# Reading a minibinder interface with a tail assembly chaperone

The target is a tail assembly chaperone, or possibly one domain of it. The site of interest combines a stretch of strand and loop with neighboring helices, and offers both hydrophobic and charged side chains.

Target sequence: MSTEVVTEFADGTYRFWLPMPQVTAFERDHGSIFDFWGKLTDAIGIDKEGAFHYIGPSGPPVTALRDFIRLALIGGDHGMVDGEEDDVGPTKAKHLVDDYCYPARPLAEAAALAFQIADAAVRGVDLKAEKKSAAMTTKPNPSDAEPSSQTADS

Starting binder, 69 residues: SVNNLSAEEVKAKLLEMKAEVKAAGPTEDSELLIKAFNYVLDRFDKYTLNQQRLQASFVVLHFERFKAQ

Co-folded model of the target and the binder:
Amino acid sequence: MSTEVVTEFADGTYRFWLPMPQVTAFERDHGSIFDFWGKLTDAIGIDKEGAFHYIGPSGPPVTALRDFIRLALIGGDHGMVDGEEDDVGPTKAKHLVDDYCYPARPLAEAAALAFQIADAAVRGVDLKAEKKSAAMTTKPNPSDAEPSSQTADS
Amino acid sequence: SVNNLSAEEVKAKLLEMKAEVKAAGPTEDSELLIKAFNYVLDRFDKYTLNQQRLQASFVVLHFERFKAQ
Repeated sequence: MSTEVVTEFADGTYRFWLPMPQVTAFERDHGSIFDFWGKLTDAIGIDKEGAFHYIGPSGPPVTALRDFIRLALIGGDHGMVDGEEDDVGPTKAKHLVDDYCYPARPLAEAAALAFQIADAAVRGVDLKAEKKSAAMTTKPNPSDAEPSSQTADS
Repeated sequence: SVNNLSAEEVKAKLLEMKAEVKAAGPTEDSELLIKAFNYVLDRFDKYTLNQQRLQASFVVLHFERFKAQ
């Protein structure tokens, strides 16, 4: 079961996760995280060519969008740049957002990343199928059903 | 969600959903959604796995909205 996202961002690969301290910090400044999710999903539409764009007039405030990503970086507390792992504290998270989100980059990029993070936080990754990613080696290994409590009763 | 699927599984899910939208018949909404499927599928092999999953998640969001209408 996972509510985190590990994905390419900025200069490397970063873990994005919103444990409760980060959710609390977000909601103190920006209101309900569910309201943010609703605005974010309403804002991402399809243009006439079929590309997804941040086009909704009722999207979340830009400051909320940026802070959502920043707080998720802090909560994830992990990045990898050129094969080197490091923690992501508040100072680095701020610099990453300043350098790689709006206004340095188009709002659509931040909206797309925030959507990915929020989708994992709000809807979760598929609870039972999360571990069967084919990017992992695992074809039907005998023990991929480990979460099942199965002893005893039969 | 598509966040734990392989690239092959994501592509298969996109093709399956696209077929369902086409089977519903042409409407303004279905034609726009088909364009979104095609946009992602045409670029699919150029995406990283994380981008494949992200774009597919956007498509799934809109597919679910289309079905709920």

Every structure and binding outcome here is a computed prediction, and none comes from an assay.

The starting binder uses two of its three helices. Helix 2 lies along target I46 to F52. Helix 3 meets the same stretch, along with the target helices carrying T41 and D42 and running from A112 to R123. Swaps always name binder residues, and each variant is built on the running best and compared with it.

## Helices 2 and 3 along the target's strands

The first variant is Y39I+T48K. Binder Y39 rests against target G50 and A51, while T48 only grazes target E8. In the prediction, the pair seems to hurt binding, so the starting design remains the running best. The variant cannot be placed reliably on the target. A flat ring may cover small residues better than branched isoleucine does, but the lysine could also be responsible.

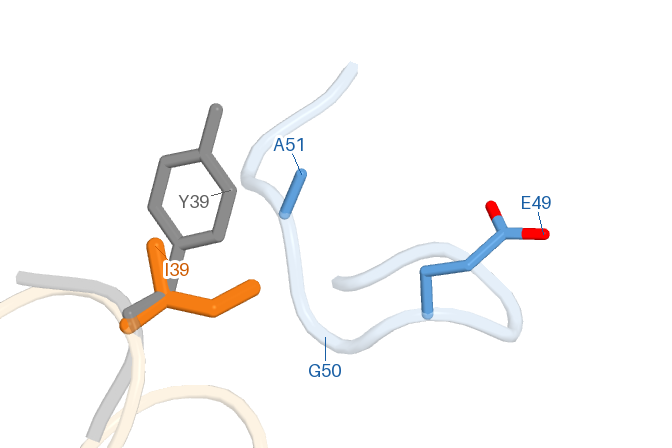
Y39I beside target E49, G50 and A51, with the old side chain gray, the new one orange and target residues blue, as in every close-up. Only one of the repeated predictions is pictured each time, with dashes for its possible hydrogen bonds; the description keeps to bonds found in a majority of the models.

Next comes N50S+H62F. Binder N50 hydrogen-bonds to target T7, and H62 lies against target G45, I46 and F52 while hydrogen-bonding to the backbone of I44. Following these swaps, the predicted complex is more stable, and the variant becomes the running best. The binder repositions and loses both hydrogen bonds. S50 just brushes target E8, while F62 nestles against target I44, G45, I46 and F52. This nonpolar patch plausibly prefers phenylalanine to histidine, although neither swap is tested alone.

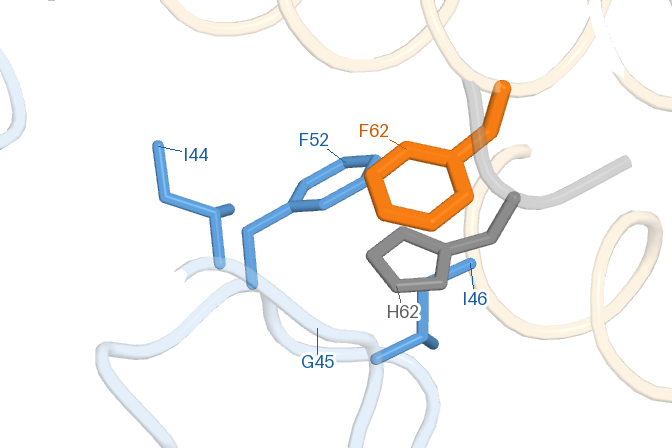
H62F among target I44, G45, I46 and F52.

In E9N+S57A+V59L+E64D, binder V59 starts against target F52. The others make only glancing contacts: E9 with target K132, S57 with F115, Q116 and D119, and E64 with R123. The combination is predicted to stabilize the complex and is carried forward. In an adjusted pose, A57 sits against target F115 and L59 keeps F52, while N9 and D64 have no lasting partner. Alanine favors a helix and suits an aromatic neighbor, which may help, but the gain belongs to the set.

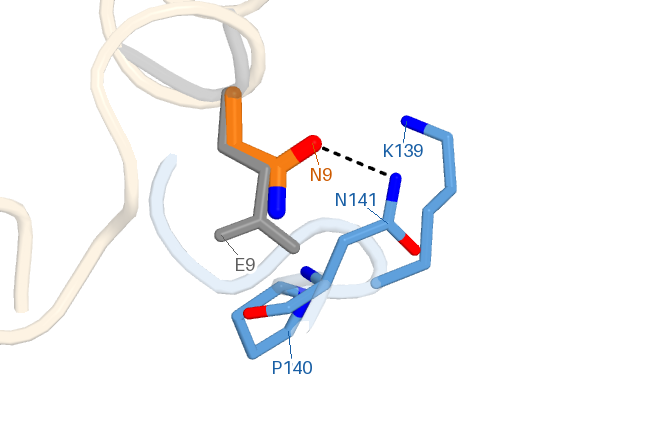
E9N near target K139, P140 and N141, with the old binder laid onto the new pose.

L32T+Y39F changes binder L32, which touches target I46, and Y39, over target G50 and A51. In this model, the swaps appear to leave the binder no better or worse at binding, and they are not kept. The binder moves, but T32 still meets target I46, and F39 covers target E49 as well as G50 and A51. The tyrosine hydroxyl therefore looks dispensable.

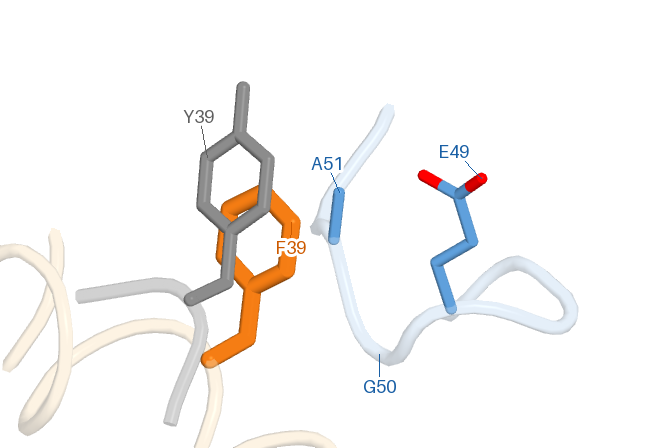
Y39F beside target E49, G50 and A51.

F62M+K67L replaces the binder ring lying against target I44, G45, I46 and F52, plus a lysine with no regular partner. Predicted binding deteriorates sharply, and the variant is dropped. M62 retains only target I46, L67 finds nothing, and binder A36 leaves target F52. The displaced binder makes new contacts with target V125 and L127 that evidently do not compensate. Methionine probably cannot cover the patch as a broad ring does.

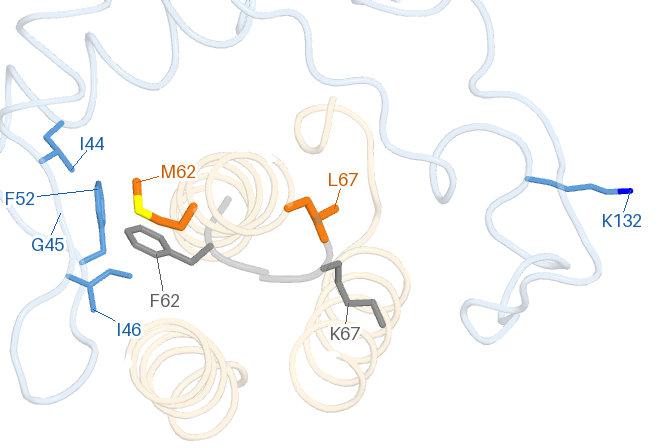
F62M and K67L, with target I44, G45, I46, F52 and K132.

## The edges of the interface

R53Q changes an arginine that has no consistent target contact in the running best. In this binder, the swap greatly reduces predicted binding and is discarded. No dependable pose emerges. The contacts do not explain this, a reminder that a residue can matter without a visible partner.

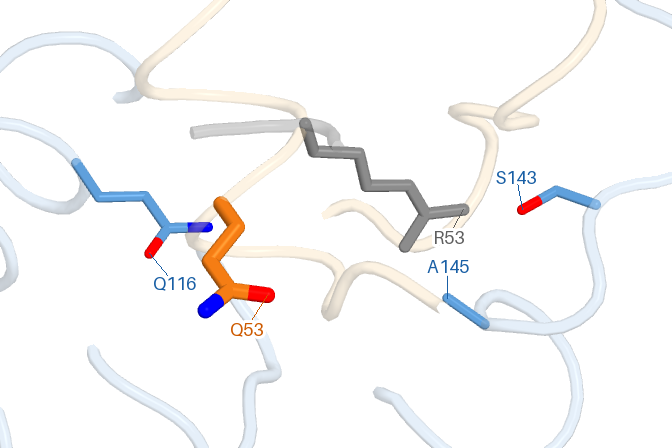
R53Q near target Q116, S143 and A145, with the variant laid onto the earlier design's pose.

L5D adds a charge to the binder's N-terminal loop, where L5 has no fixed contact with the target. The swap seems not to matter for predicted binding, and the running best stands. D5 is equally unengaged, which probably explains the tolerance, although the binder shifts and its R65 loses a hydrogen bond to the backbone of target T41.

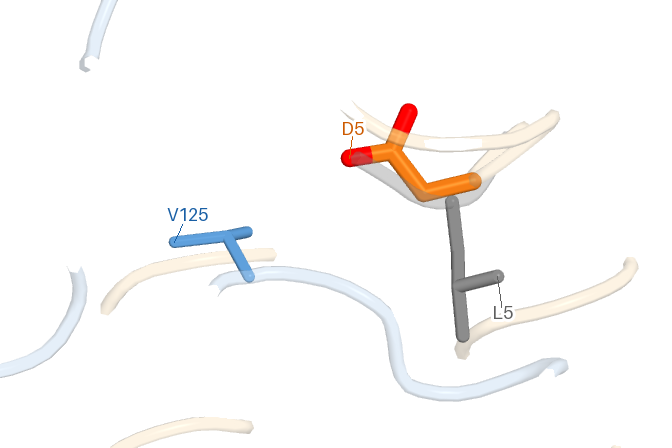
L5D near target V125, with the old binder laid onto the new pose.

K35Y+F58L+V60A+A68L spans edge and center. Binder F58 lies against target I44, F52 and F115. K35 skims target K48 to G50, V60 skims target R123, and A68 has no regular partner. Following these swaps, the modelled complex is far less stable, and none is kept. With no trustworthy pose and several simultaneous changes, the loss cannot be assigned to any one position.

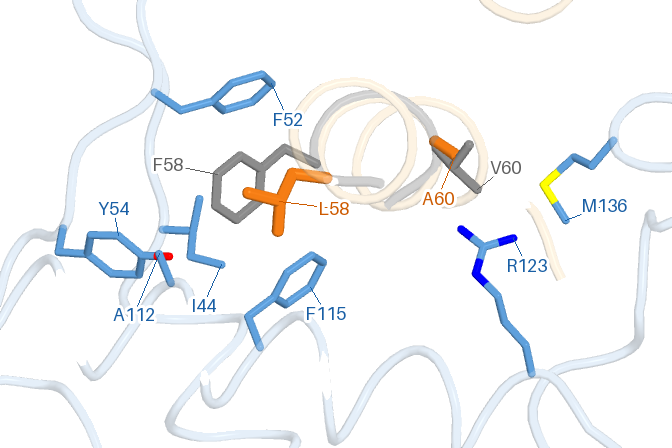
F58L and V60A with target I44, F52, Y54, A112, F115, R123 and M136, the variant laid onto the earlier design's pose.

L32V+A68G shortens the binder leucine touching target I46 and removes the side chain of the unengaged A68. The pair is predicted to destabilize the complex and is set aside. V32 still reaches target I46, and binder L54 gains target Q116 as the pose moves, so the contacts offer little explanation. Both new residues favor a helix less than those they replace, which may contribute.

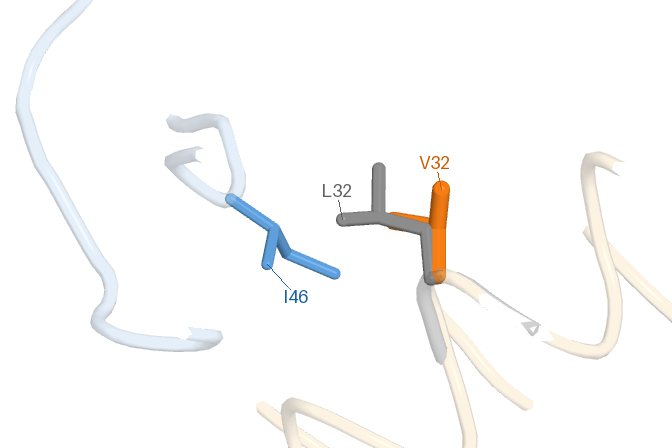
L32V beside target I46, with the old binder laid onto the new pose.

In K35R+T48V, binder K35 lightly touches target K48, E49 and G50, and T48 has no persistent contact. In this model, the swaps appear to leave the binder much worse at binding, so the running best is unchanged. The variant has no reliable placement. Arginine keeps the charge and valine keeps the shape, and such sparse contacts do not account for so large a loss.

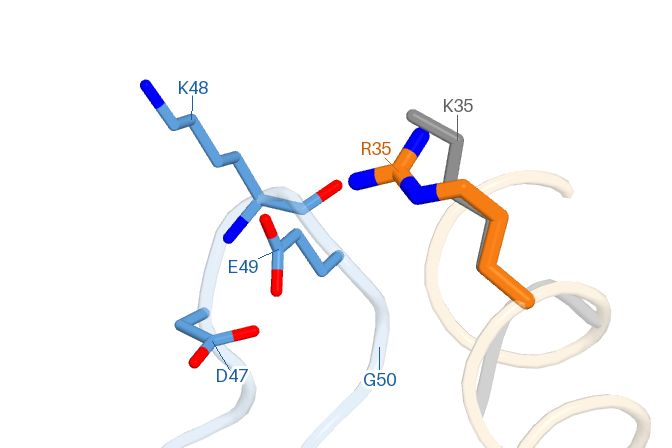
K35R near target D47, K48, E49 and G50, with the variant laid onto the earlier design's pose.

## The hydrophobic center around target F52 and F115

F58M acts alone on the binder ring that meets target I44, F52 and F115. Predicted binding improves, giving a new running best. M58 keeps those same partners. As the binder resettles, its L54 gains target Q116, while A36 loses target F52 and R65 loses its bond to the backbone of target T41. A slimmer, flexible side chain may fit between the target's rings more easily than another ring.

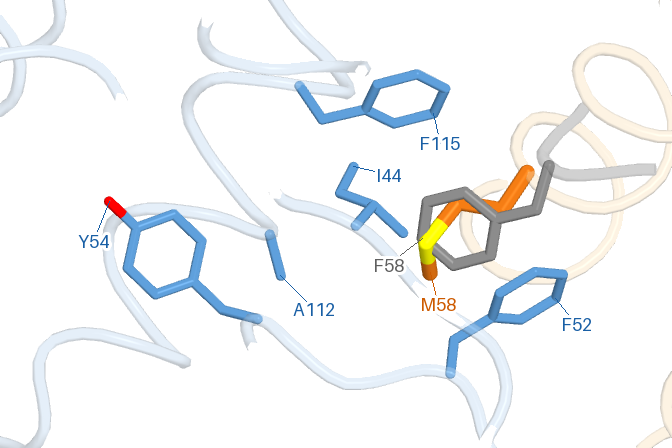
F58M among target I44, F52, Y54, A112 and F115.

T48S+M58L changes that methionine, along with a binder threonine that grazes target E8. In this binder, the pair boosts predicted binding and joins the running best. S48 has no stable contact, while L58 adds target Y54 to I44, F52 and F115. In the new pose, binder N4 hydrogen-bonds to the backbone of target D126, and R65 regains the T41 backbone. Branched leucine may fill the pocket better, though S48 could contribute. Note that L58 also appeared in an unfavorable combination earlier: a group's result does not judge each member.

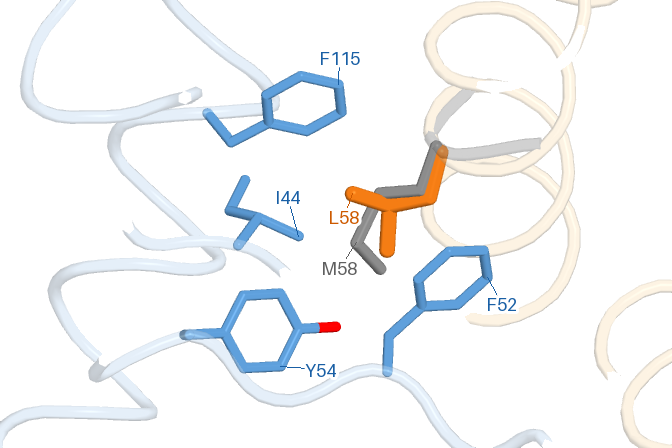
M58L among target I44, F52, Y54 and F115, with the old binder laid onto the new pose.

L59K replaces the binder leucine resting on target F52. The prediction suggests that this hurts binding severely, and leucine stays. No credible pose is found. Valine and leucine both contact that ring, and the likely problem with lysine is the cost of bringing a charge into a nonpolar contact.

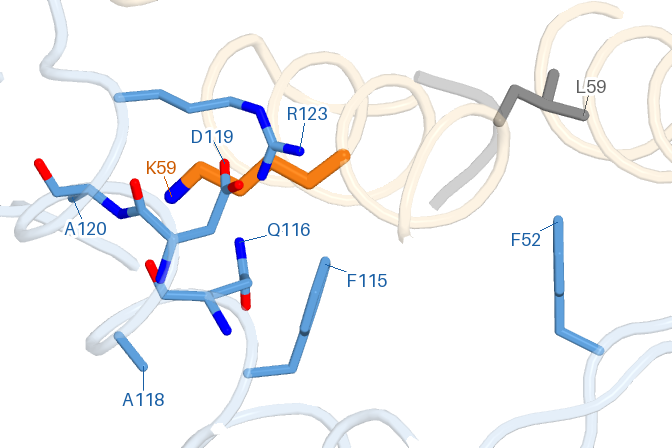
L59K near target F52, F115, Q116, A118, D119, A120 and R123, with the variant laid onto the earlier design's pose.

N3D+A36S+L49F+L58F alters the pocket leucine and three other binder residues. N3 hydrogen-bonds to target D119, A36 touches target I46, and L49 brushes target E130. Following these swaps, the computed complex is much less stable, and they are dropped. D3 and F49 have no steady partners, F58 misses target Y54, and S36 hydrogen-bonds to the backbone of target G50. The shifted binder also loses target D126 and the contact between its F62 and target G45. Repulsion between D3 and target D119 is one plausible cause, and the returning ring at 58 is another.

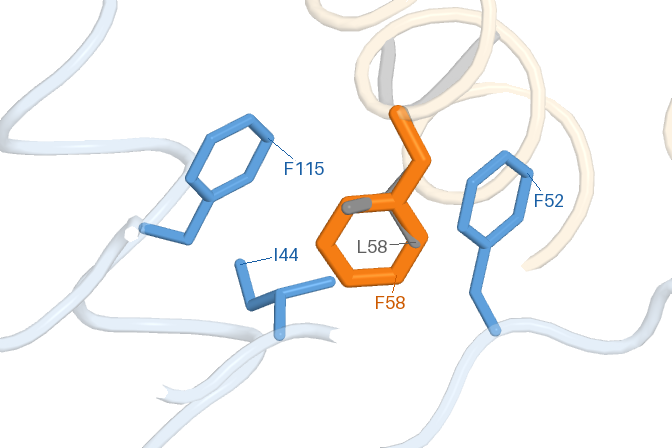
L58F among target I44, F52 and F115, with the old binder laid onto the new pose.

## Helix 3 and the target's helical flanks

Consider E8Q+R53E+L54M+L59P. Binder E8 is unengaged, R53 now forms a salt bridge with target E130, L54 lies against target F115 and Q116, and L59 meets target F52. The set is predicted to destabilize the complex greatly and is not adopted. The variant finds no convincing position. Proline probably disrupts helix 3, and E53 would face a like charge, so either could be enough.

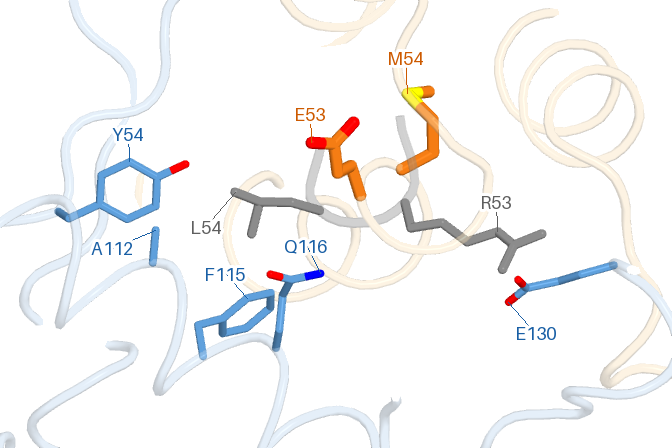
L54M and R53E with target Y54, A112, F115, Q116 and E130, the variant laid onto the earlier design's pose.

R53V+L61A replaces the same arginine and the binder leucine spanning target T41 and F115. In this model, the pair appears to leave the binder far worse at binding, and the running best holds. V53 touches target L127 but cannot form the salt bridge, and A61 reaches only target F115. The binder also moves off target D126 and Y54. Lost charge and lost bulk may both matter.

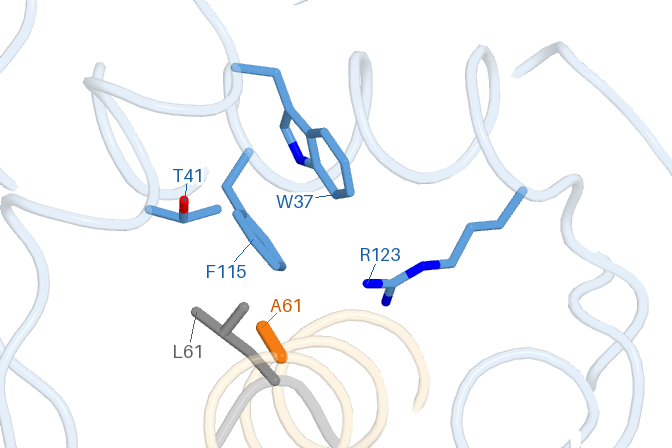
L61A with target W37, T41, F115 and R123.

In L15E+R53Q+L58M+D64E, binder L15 has no regular partner, L58 fills the pocket, and R53 and D64 form salt bridges with target E130 and R123, respectively. Predicted binding deteriorates, and the swaps are left behind. Both bridges disappear as the pose changes: Q53 rests against target K128, and E64 only skims target R123. M58 misses target Y54, and binder N4 leaves target D126. Any of these losses could contribute. Q53 allows a defined pose here, unlike before, so its effect seems to depend on context.

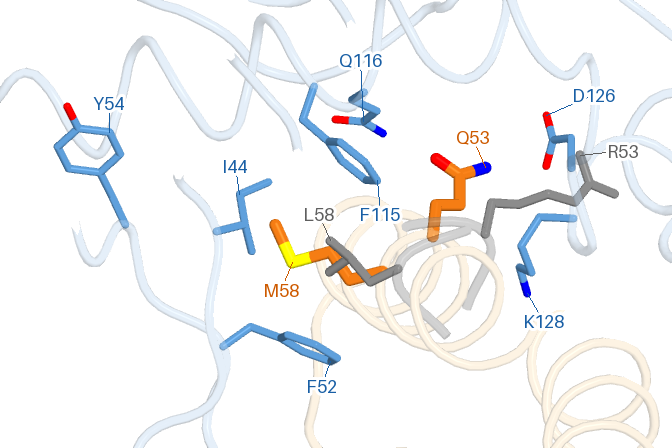
L58M and R53Q with target I44, F52, Y54, F115, Q116, D126 and K128.

L32F+L54I changes two binder leucines, one against target I46 and the other against target F115 and Q116. In this binder, the pair sharply reduces predicted binding and is discarded. F32 merely grazes target I46, D47 and K48, and I54 keeps only target Q116. Contacts with target Y54 and D126 vanish as the binder moves. The ring may be too bulky at 32, or isoleucine may branch too near the backbone to reach F115.

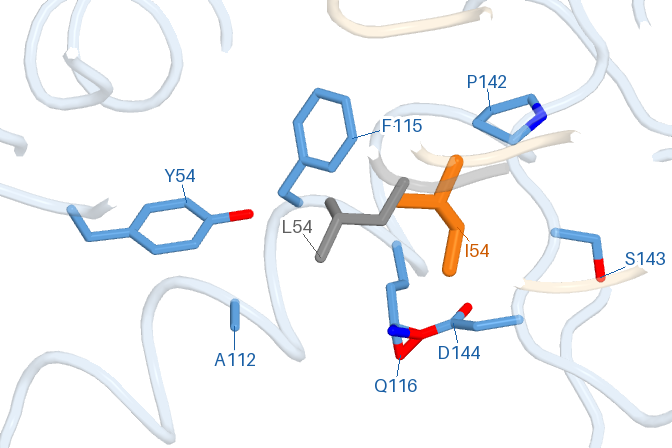
L54I with target Y54, A112, F115, Q116, P142, S143 and D144.

R65W replaces a binder arginine that hydrogen-bonds to the side chain and backbone of target T41 and forms a salt bridge with target D42. The swap seems to hurt predicted binding and is not kept. W65 lies instead against target K139 and P140, and the repositioned binder loses target D126. Tryptophan cannot reproduce arginine's charge and hydrogen-bond network, which is the likely cost.

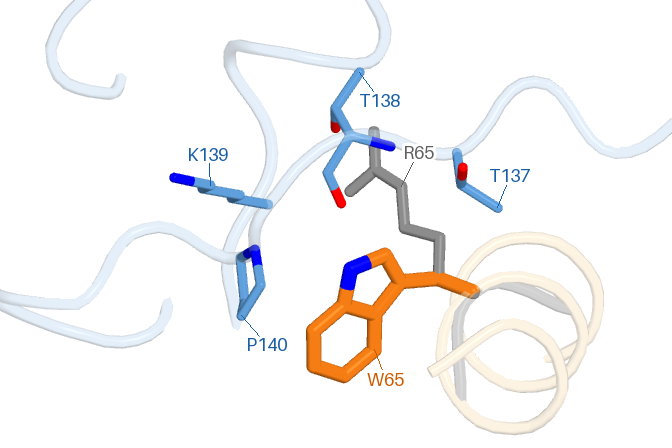
R65W near target T137, T138, K139 and P140, with the old binder laid onto the new pose.

## The whole interface

The overall best design is the one reached with T48S+M58L. It differs from the start by E9N+T48S+N50S+S57A+F58L+V59L+H62F+E64D. Its predicted binding is far better, and its interface is modelled with confidence.

Final binder: SVNNLSAENVKAKLLEMKAEVKAAGPTEDSELLIKAFNYVLDRFDKYSLSQQRLQAALLVLFFDRFKAQ

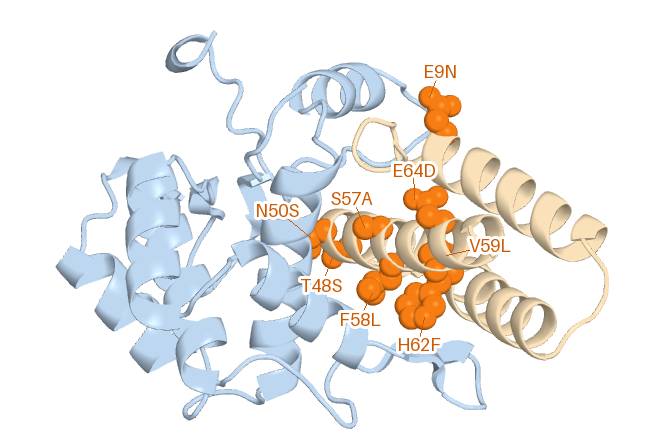
The whole final complex, with the target pale blue, the binder pale orange and side chains that differ from the start as orange spheres.

The predictions favor a hydrophobic face on binder helix 3. Position 58 suits a medium, nonaromatic side chain, with leucine reaching target I44, F52, Y54 and F115. Position 62 appears to suit a phenylalanine ring over target I44 to I46 and F52, and position 59 needs a nonpolar residue against F52. Binder L54, A57 and L61 cover target F115. On helix 2, a modest side chain at 32 and alanine at 36 meet target I46, while tyrosine or phenylalanine at 39 covers target G50 and A51.

Around this center, the predictions favor complementary polar groups. Arginine at binder 65 pairs with target T41 and D42, and arginine at 53 with target E130, though that bridge does not fully explain its importance. Binder D64 pairs with target R123, and N3 and N4 with target D119 and D126, but these contacts are not tested in isolation.

The clearest things to avoid are lysine at binder 59, glutamine at 53 and tryptophan at 65, each unfavorable on its own. Combined swaps also suggest caution with proline in helix 3, acids facing target D119 or E130, a bulky ring at 32, and side chains at 54, 61 or 62 that cover less of the target's hydrophobic surface.